Interviewer: What is the target?

Designer: The catalytic subunit of a bacterial molybdopterin synthase, an enzyme that helps make the molybdenum cofactor. All structures and binding outcomes here are computed, with no experiment behind them.

Interviewer: The target sequence is: MSPPPPNEPSDEDRPEPYCRLYDSPLSLQEVIDQVSGPDHPGQGAVATFTGIVRDHNLGKAVTRLEYQAYPKMVLSTLGKIIRGIEADIPGARVAITHREGVLGVGDLAVVIAASAPHRAEAFEACRRAIEELKREVPIWKKEVSPEGEEWLGMRP

The starting design, a 65-residue minibinder, is: DNDDDEEITVDATIGGKDVILIIEVKNGESIEDALFKVYEEYELSAEEIFNIMMKLDKRGYLKFQ

This is the structural model for those sequences.
């Protein structure tokens, strides 16, 4: 029997979406641990996505990218994405972390793990997560250079 | 006690329509929290809220940190 709140199943019976926004390096193992392992014994597959910062300006001095985010908006939207995927895809669990702040080439901007009983659902959940994140989550890229700062807007 | 509350108006495009958006910032509330309420209430897309925030930034209402 689930304990309160008032006469409803407790949140302990349904895991909260795992989504985090960090200004420090991301960990693939962190998101894998949230969707697999002993606490998720029915999960037979894990699919992951890692978004990596690339250099877009050939021949120029090092240009740093800064991802700017309002945590409440980002986390609210990430949570909605996770809940929607887990509701639609049987047995799926999804965890998402995203980086904010200053990133250089090769830094991880986003890491996703999706698990499910079988591989087809795990791959589907992971693909949906990154596609919906890129479309819906309000994280913006700002170019920081010796000349100043310029917002590049959202990237698909 | 509206002496402590502020209203900020901004021209916005929401759902493909141009509107004048009124953002109420209660006393003690950050503009970021007021914007979050608008984001949720109007179910704004990421592009819509971004455009609003850039206009407010140009007018000096935001600090990106």
């Amino acid at each position: 029997m689930s304990p309160p709140p008032p006469n409803e199943p407790s949140d302990e019976d349904r895991p909260e979406p795992y989504c985090r926004l960090y200004d420090s390096p991301l960990s693939l193992q962190e998101v894998i641990d949230q969707v697999s392992g002993p606490d998720h014994p029915g999960q037979g597959a894990v699919a992951t996505f890692t978004g990596i910062v690339r250099d877009h300006n050939l021949g120029k001095a090092v240009t740093r990218l800064e991802y700017q985010a309002y945590p409440k908006m980002v986390l609210s939207t990430l949570g909605k994405i996770i809940r929607g995927i887990e509701a639609d895809i049987p047995g799926a669990r999804v965890a998402i972390t995203h980086r904010e702040g200053v990133l250089g080439v090769g830094d991880l901007a986003v890491v996703i793990a999706a698990s499910a009983p079988h591989r087809a659902e795990a791959f589907e959940a992971c693909r949906r997560a990154i596609e919906e994140l890129k479309r819906e989550v309000p994280i913006w890229k700002k170019e920081v250079s010796p000349e100043g700062e310029e917002w590049l807007g959202m990237r698909p | 006690d509206n002496d402590d509350d502020e209203e900020i108006t901004v021209d916005a495009t929401i759902g493909g329509k141009d509107v004048i958006l009124i953002i109420e910032v209660k006393n003690g509330e950050s503009i970021e929290d007021a914007l979050f309420k608008v984001y949720e209430e109007y179910e704004l897309s990421a592009e819509e809220i971004f455009n609003i925030m850039m206009k407010l930034d140009k007018r000096g209402y935001l600090k990106f940190q």

Where does it sit?

Designer: Across a patch of target helices (Lys72, Met73, Ser76, Thr77, Lys80, Arg135, Glu136), strands (Gln68, Trp140, Trp151) and loops (Tyr70, Val137, Pro138, Met154). Residues numbered above 65 are always the target's; the others here are the binder's. Each trial is compared with the template, meaning the best design so far.

Interviewer: Take F36L with A46G. Phe36, in the binder's first helix, rests on target Lys72, Met73 and Ser76. Ala46, in the second, meets Glu136, Pro138 and Met154. What is the predicted net effect on binding?

Designer: A net loss, with no reliable pose. Leucine offers less surface than the ring, and glycine gives up a methyl group and loosens helices. Either could be responsible.

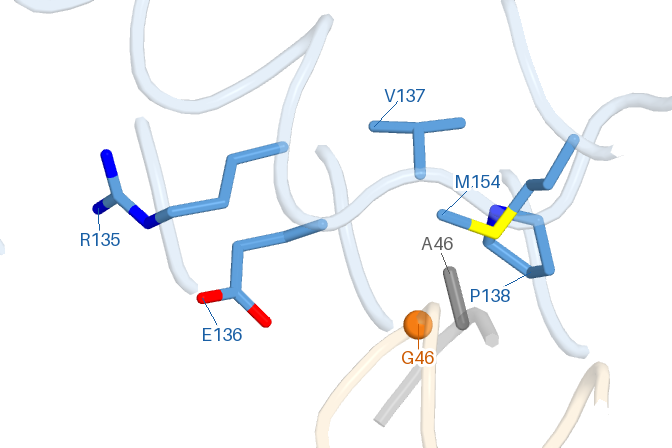
A46G near target Glu136, Pro138 and Met154, with the old side chain gray, the new orange and target residues blue. Dashes in these pictures mark polar contacts in a single prediction; only those that persist from model to model count as bonds in the text.

Interviewer: Asp33, in the first helix, forms a salt bridge with target Lys72. Would D33W with F36E improve, impair or maintain binding?

Designer: It likely impairs it severely. No convincing complex emerges. Tryptophan cannot pair charges with lysine, and glutamate puts a charge where a ring covered Met73.

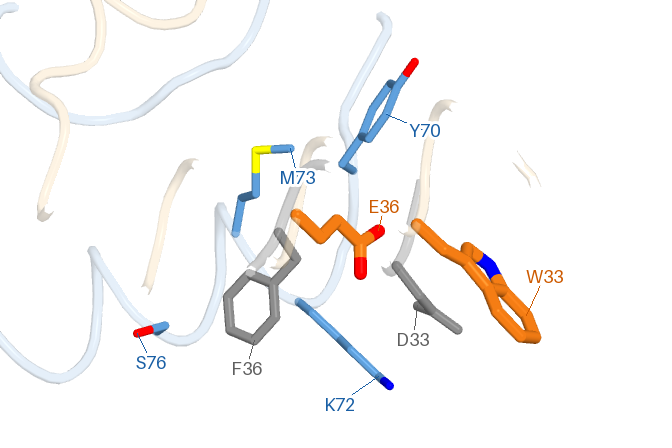
F36E and D33W beside target Tyr70, Lys72, Met73 and Ser76.

Interviewer: Glu47, in the second helix, grazes target Met154, and Gln65, at the binder's tail, grazes Gln68. Is predicted binding better after E47H with Q65D?

Designer: Not better; about unchanged. His47 finds no lasting partner and Asp65 only brushes Lys142, so marginal contacts seem to be traded for little.

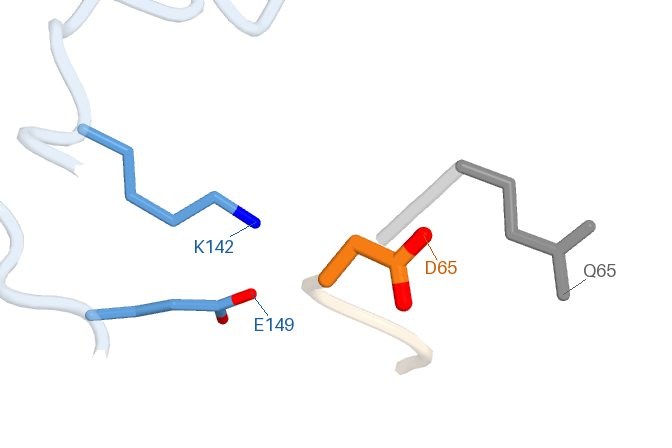
Q65D near target Lys142 and Glu149, with the old binder laid onto the new pose.

Interviewer: Now E32W, F36I and M53F. Glu32, in the first helix, leans on target Tyr70; Met53, in the second, touches Tyr70 and Trp140. What is the net effect?

Designer: A large predicted loss, and the pose is uncertain. Two new rings may crowd Tyr70, while branched isoleucine may poorly replace the flat face of Phe36.

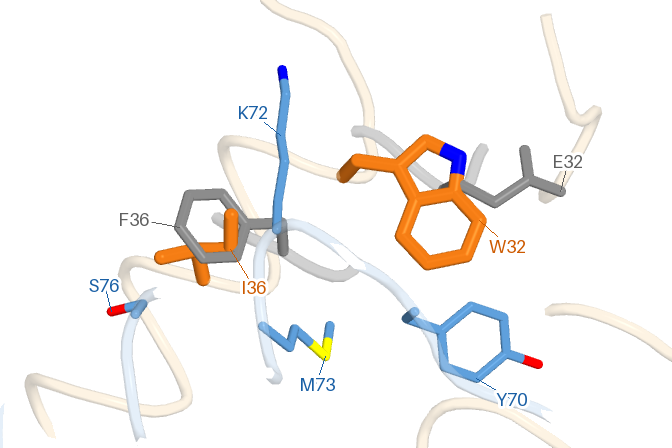
F36I and E32W near target Tyr70, Lys72, Met73 and Ser76.

Interviewer: Tyr39, in the first helix, lies against target Met73 and Pro138 and hydrogen-bonds to Thr77. Phe64, in the tail, touches Trp151 and makes a backbone hydrogen bond with Gln68. What is your estimate for Y39L with F64Y?

Designer: It likely impairs binding badly, leaving no dependable pose. Leucine has neither the ring nor the hydroxyl for Thr77. The added hydroxyl at 64 could also be unwelcome.

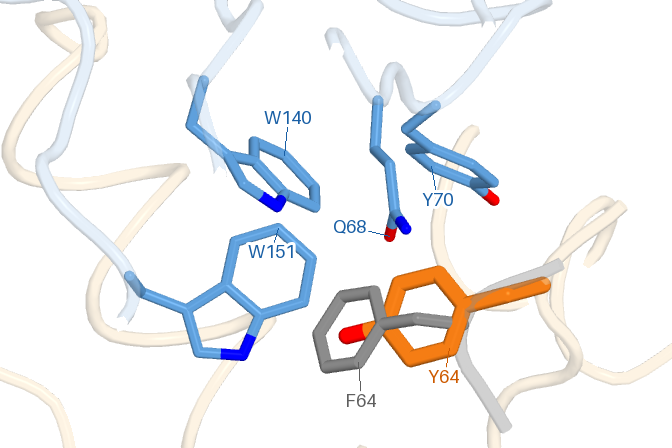
F64Y among target Gln68, Tyr70, Trp140 and Trp151.

Interviewer: Phe50, in the second helix, sits against target Trp140 and Gly153. Is binding better after A46E with F50R?

Designer: No, it's predicted to be worse, with no settled placement. Both mutations bring charge into largely nonpolar contacts, and Glu46 might be repelled by target Glu136.

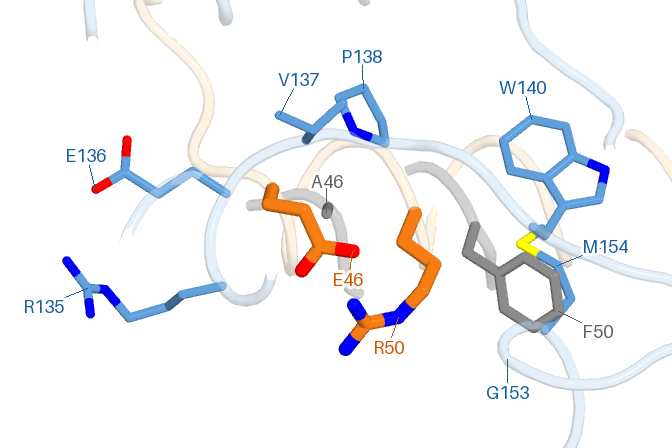
A46E and F50R near target Glu136, Pro138, Trp140 and Met154.

Interviewer: What is the net effect of A46I with F50H, at those same positions?

Designer: A large computed loss, again without a trustworthy pose. Isoleucine may be too bulky for alanine's spot by Pro138, and histidine is a more polar partner for Trp140.

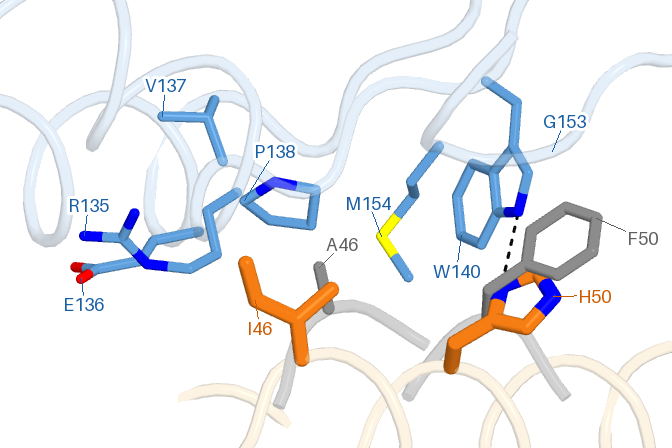
A46I and F50H near target Glu136, Pro138, Trp140 and Met154.

Interviewer: Ile49, in the second helix, presses on target Met73. Does I49N with D33F, at the Lys72 salt bridge, improve, impair or maintain binding?

Designer: It likely impairs it greatly, and the binder has no clear position. The salt bridge becomes impossible, and a polar amide probably suits methionine poorly.

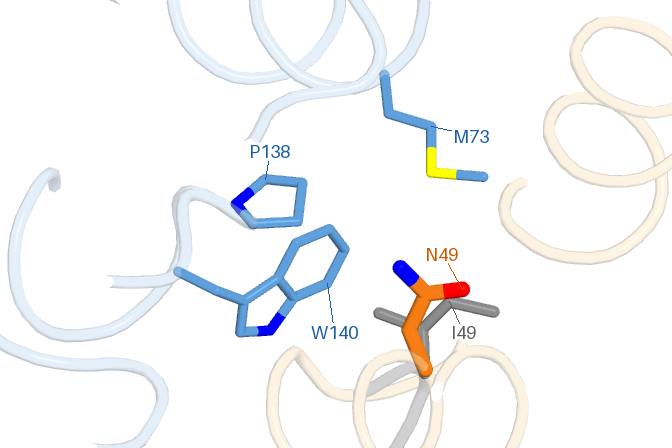
I49N near target Met73, Pro138 and Trp140.

Interviewer: E32R and M53R both change residues touching target Tyr70. Is binding better?

Designer: No, the prediction is worse, with the pose unresolved. Arginine can stack on aromatic rings, but these may be costly to bury, or repelled by nearby target Lys72.

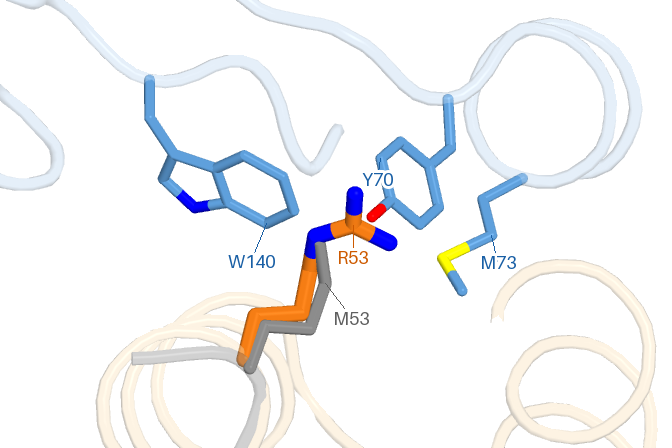
M53R near target Tyr70, Met73 and Trp140, with the variant laid onto the template's pose.

Interviewer: Glu40, in the first helix, hydrogen-bonds to target Ser76 and pairs with Lys80. What is the net effect of E40D, E47S and F50I?

Designer: A predicted loss. Asp40 keeps Lys80 but loses Ser76, plausibly because it is shorter. Ser47 has no steady partner, and Ile50 meets Pro138 and Trp140. Elsewhere, Leu35 gains Tyr70, Ile49 gains Pro138 and Asp57 hydrogen-bonds to Trp151, but Phe64 loses its backbone bond to Gln68. The new contacts apparently don't compensate.

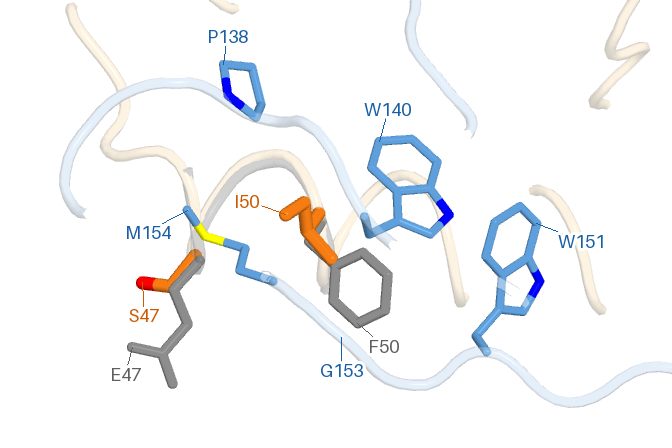
F50I and E47S near target Pro138, Trp140, Trp151 and Met154.

Interviewer: What do you estimate for Y39E with F50Y, changing the rings against target Met73 and Trp140?

Designer: It likely impairs binding, and no firm pose appears. Replacing Tyr39 with a charge is the more drastic change, though this pair cannot settle the blame.

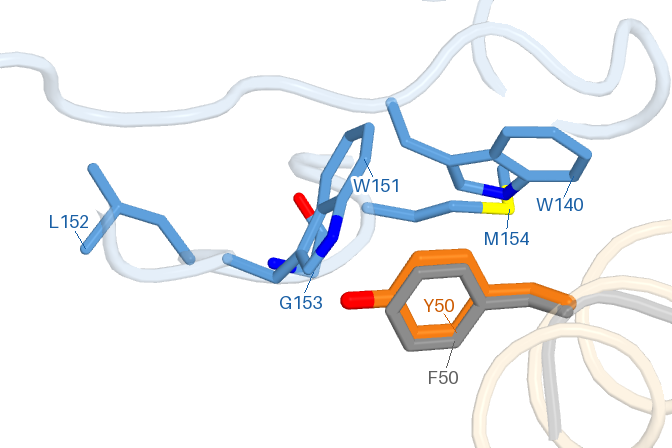
F50Y near target Trp140, Trp151 and Met154, with the variant laid onto the template's pose.

Interviewer: Is binding better after A46P with Q65H, at the alanine by target Pro138 and the glutamine grazing Gln68?

Designer: Better, yes, as predicted, and both mutations enter the template. Pro46 keeps alanine's partners and adds Val137. His65 takes over the backbone hydrogen bond to Gln68 from Phe64. Glu32 gains a backbone bond with Tyr70, and Phe50 reaches Trp151. Proline is compact and often suits a helix's first turn, which may help here, but either mutation could supply the gain.

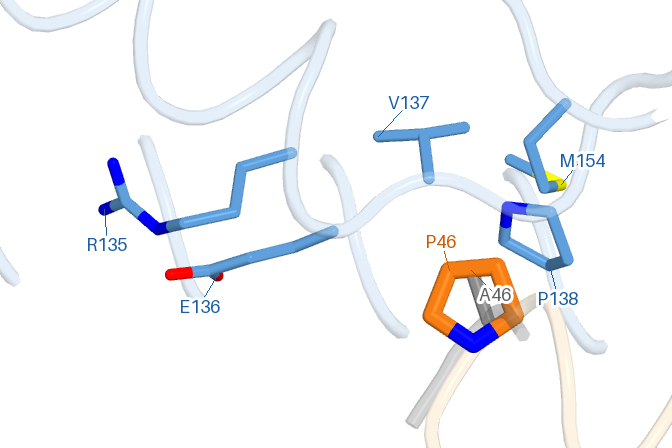
A46P beside target Glu136, Val137, Pro138 and Met154.

Interviewer: In this template, Met53 rests on target Trp140, and Glu47 still skims Met154. What is the net effect of E47Q with M53L?

Designer: Essentially none is predicted, so the template stays. Gln47 holds no contact. Leu53 touches both Tyr70 and Trp140, so leucine seems to fit without an evident advantage.

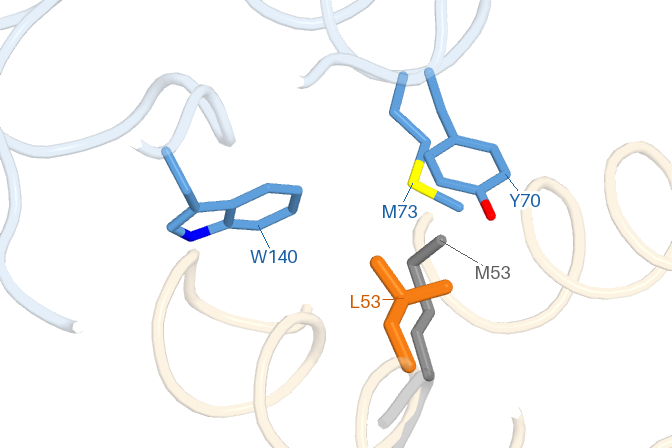
M53L near target Tyr70, Met73 and Trp140.

Interviewer: Glu41, in the first helix, has no regular target partner, while Phe50 now touches Trp140 and Trp151. Does E41K with F50Y improve, impair or maintain binding?

Designer: It likely improves it, and both are carried forward. Lys41 stays clear of the target. Tyr50 keeps Trp140, and His65 now lies against Trp151, while Met53 loosens from Trp140 and Phe64 leaves Trp151. These shifts don't explain the gain. Tyrosine is acceptable here, which points toward Y39E in the earlier loss, although the template has since changed.

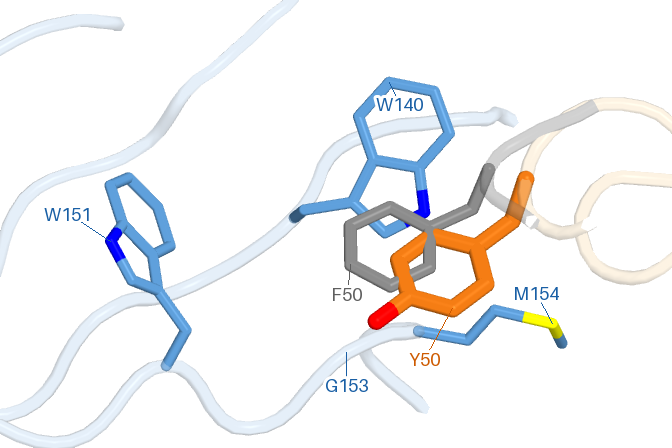
F50Y near target Trp140, Trp151, Gly153 and Met154.

Interviewer: Glu7, in the binder's first strand, makes no lasting target contact, and Met53 now only brushes Trp140. Is binding better after E7L with M53L?

Designer: Not better; the prediction hardly moves, and neither is kept. Leu7 finds no partner. Leu53 again meets Tyr70 and Trp140, and Phe64 gains Tyr70, but Glu32 and Asp33 lose hydrogen bonds to that tyrosine. Those changes may cancel.

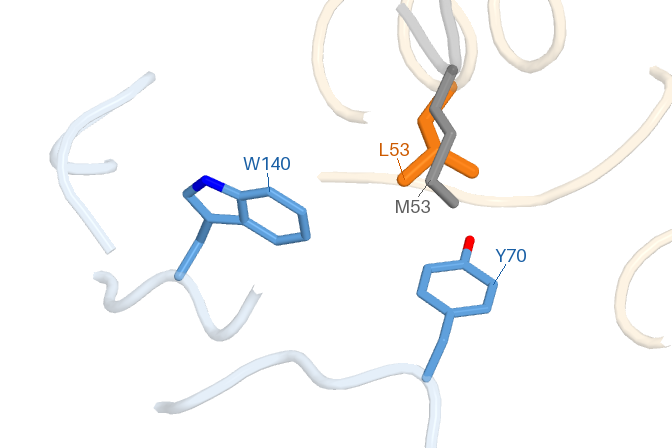
M53L beside target Tyr70 and Trp140.

Interviewer: Tyr50 rests on target Trp140, and Phe64 now on Gln68 and Trp140. What is the net effect of Y50M with F64H?

Designer: A large predicted loss. Met50 touches Trp140 and Met154, and Met53 gains Met73 and Trp140. But His64 only grazes Trp151, and His65 loses its contact there. Trp140 may prefer the large rings it had, and the tail seems to loosen.

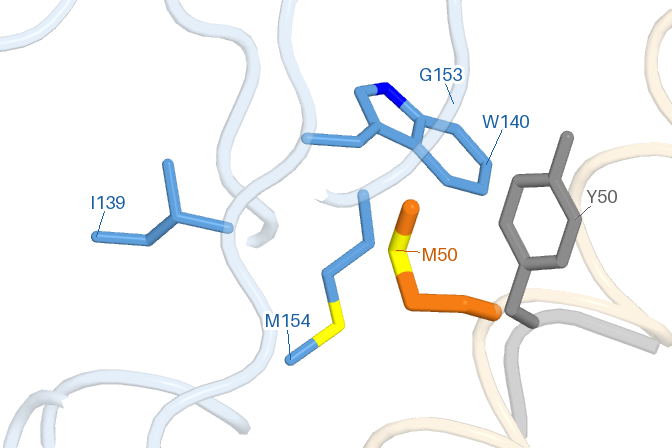
Y50M near target Ile139, Trp140, Gly153 and Met154.

Interviewer: Tyr39 and Ile49 both touch target Met73, and Tyr39 also holds Pro138 and Thr77. What do you estimate for Y39I with I49M?

Designer: It likely impairs binding sharply, with no credible pose. Both replacements are hydrophobic, so that alone seems insufficient. Like leucine and glutamate before it, isoleucine cannot reproduce tyrosine's ring and hydroxyl, though flexible Met49 may also contribute.

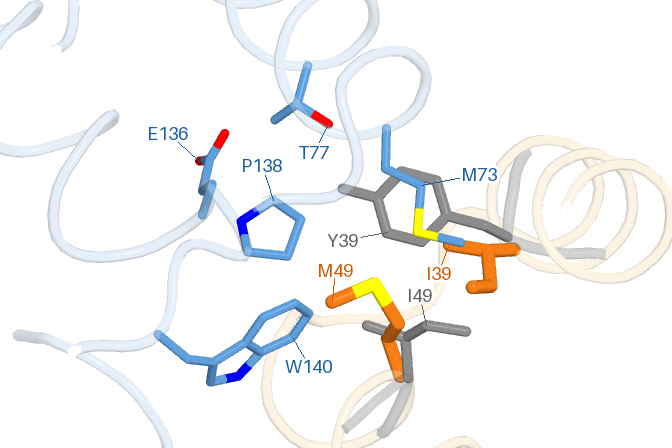
I49M and Y39I near target Met73, Thr77 and Pro138, with the variant laid onto the template's pose.

Interviewer: Ile22, in the second strand, and Glu43, in a loop, lack steady target contacts, and Met53 skims Trp140. Is binding better after I22T, E43D and M53L?

Designer: Better, yes, in the prediction, and all three are kept. Thr22 has no target partner, and Asp43 just brushes Lys80. Leu53 and Phe64 meet Tyr70 as before, with the same hydrogen bonds lost. Since M53L accompanied no gain earlier, the other mutations or the combination may matter, but the contacts don't show how.

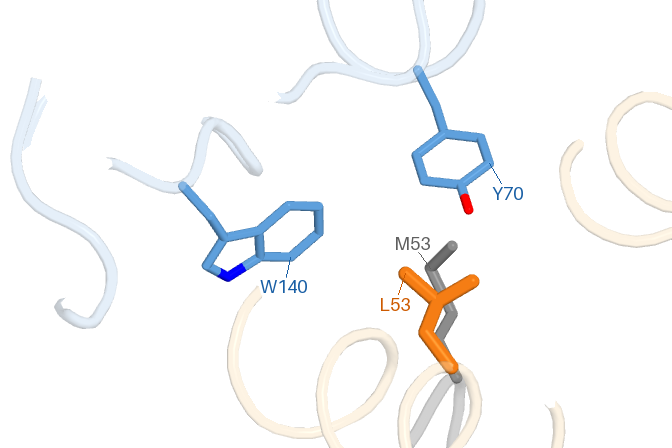
M53L against target Tyr70 and Trp140.

Interviewer: Which design is best overall?

Designer: That one, carrying I22T, E41K, E43D, A46P, F50Y, M53L and Q65H. It has a confidently modelled interface and is predicted to bind far better than the start.

Its sequence is: DNDDDEEITVDATIGGKDVILTIEVKNGESIEDALFKVYEKYDLSPEEIYNILMKLDKRGYLKFH

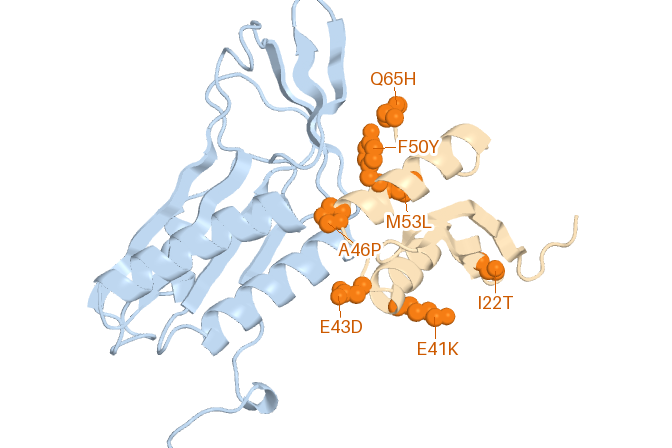
The final complex, with the target pale blue, the binder pale orange and side chains differing from the start as orange spheres.

Interviewer: So what does this target want from a binder?

Designer: The predictions favor a nonpolar core around target Met73: Phe36, Ile49 and Tyr39, whose hydroxyl also reaches Thr77. They favor acids alongside it, with Asp33 pairing with Lys72, and Glu40 long enough for both Ser76 and Lys80. Glu32 stays against Tyr70.

Around target Trp140, they favor large rings, tyrosine or phenylalanine at 50 and Phe64, with leucine or methionine at 53. Position 46 seems to suit compact proline or alanine near Glu136, and His65 covers Trp151. Position 47 appears tolerant.

Every mutation came in combination, so these preferences are inferred. Still, the predictions argue against removing the rings at 36, 39 and 50, putting charged or polar groups into the nonpolar contacts, giving up the salt bridge at 33, or crowding position 46.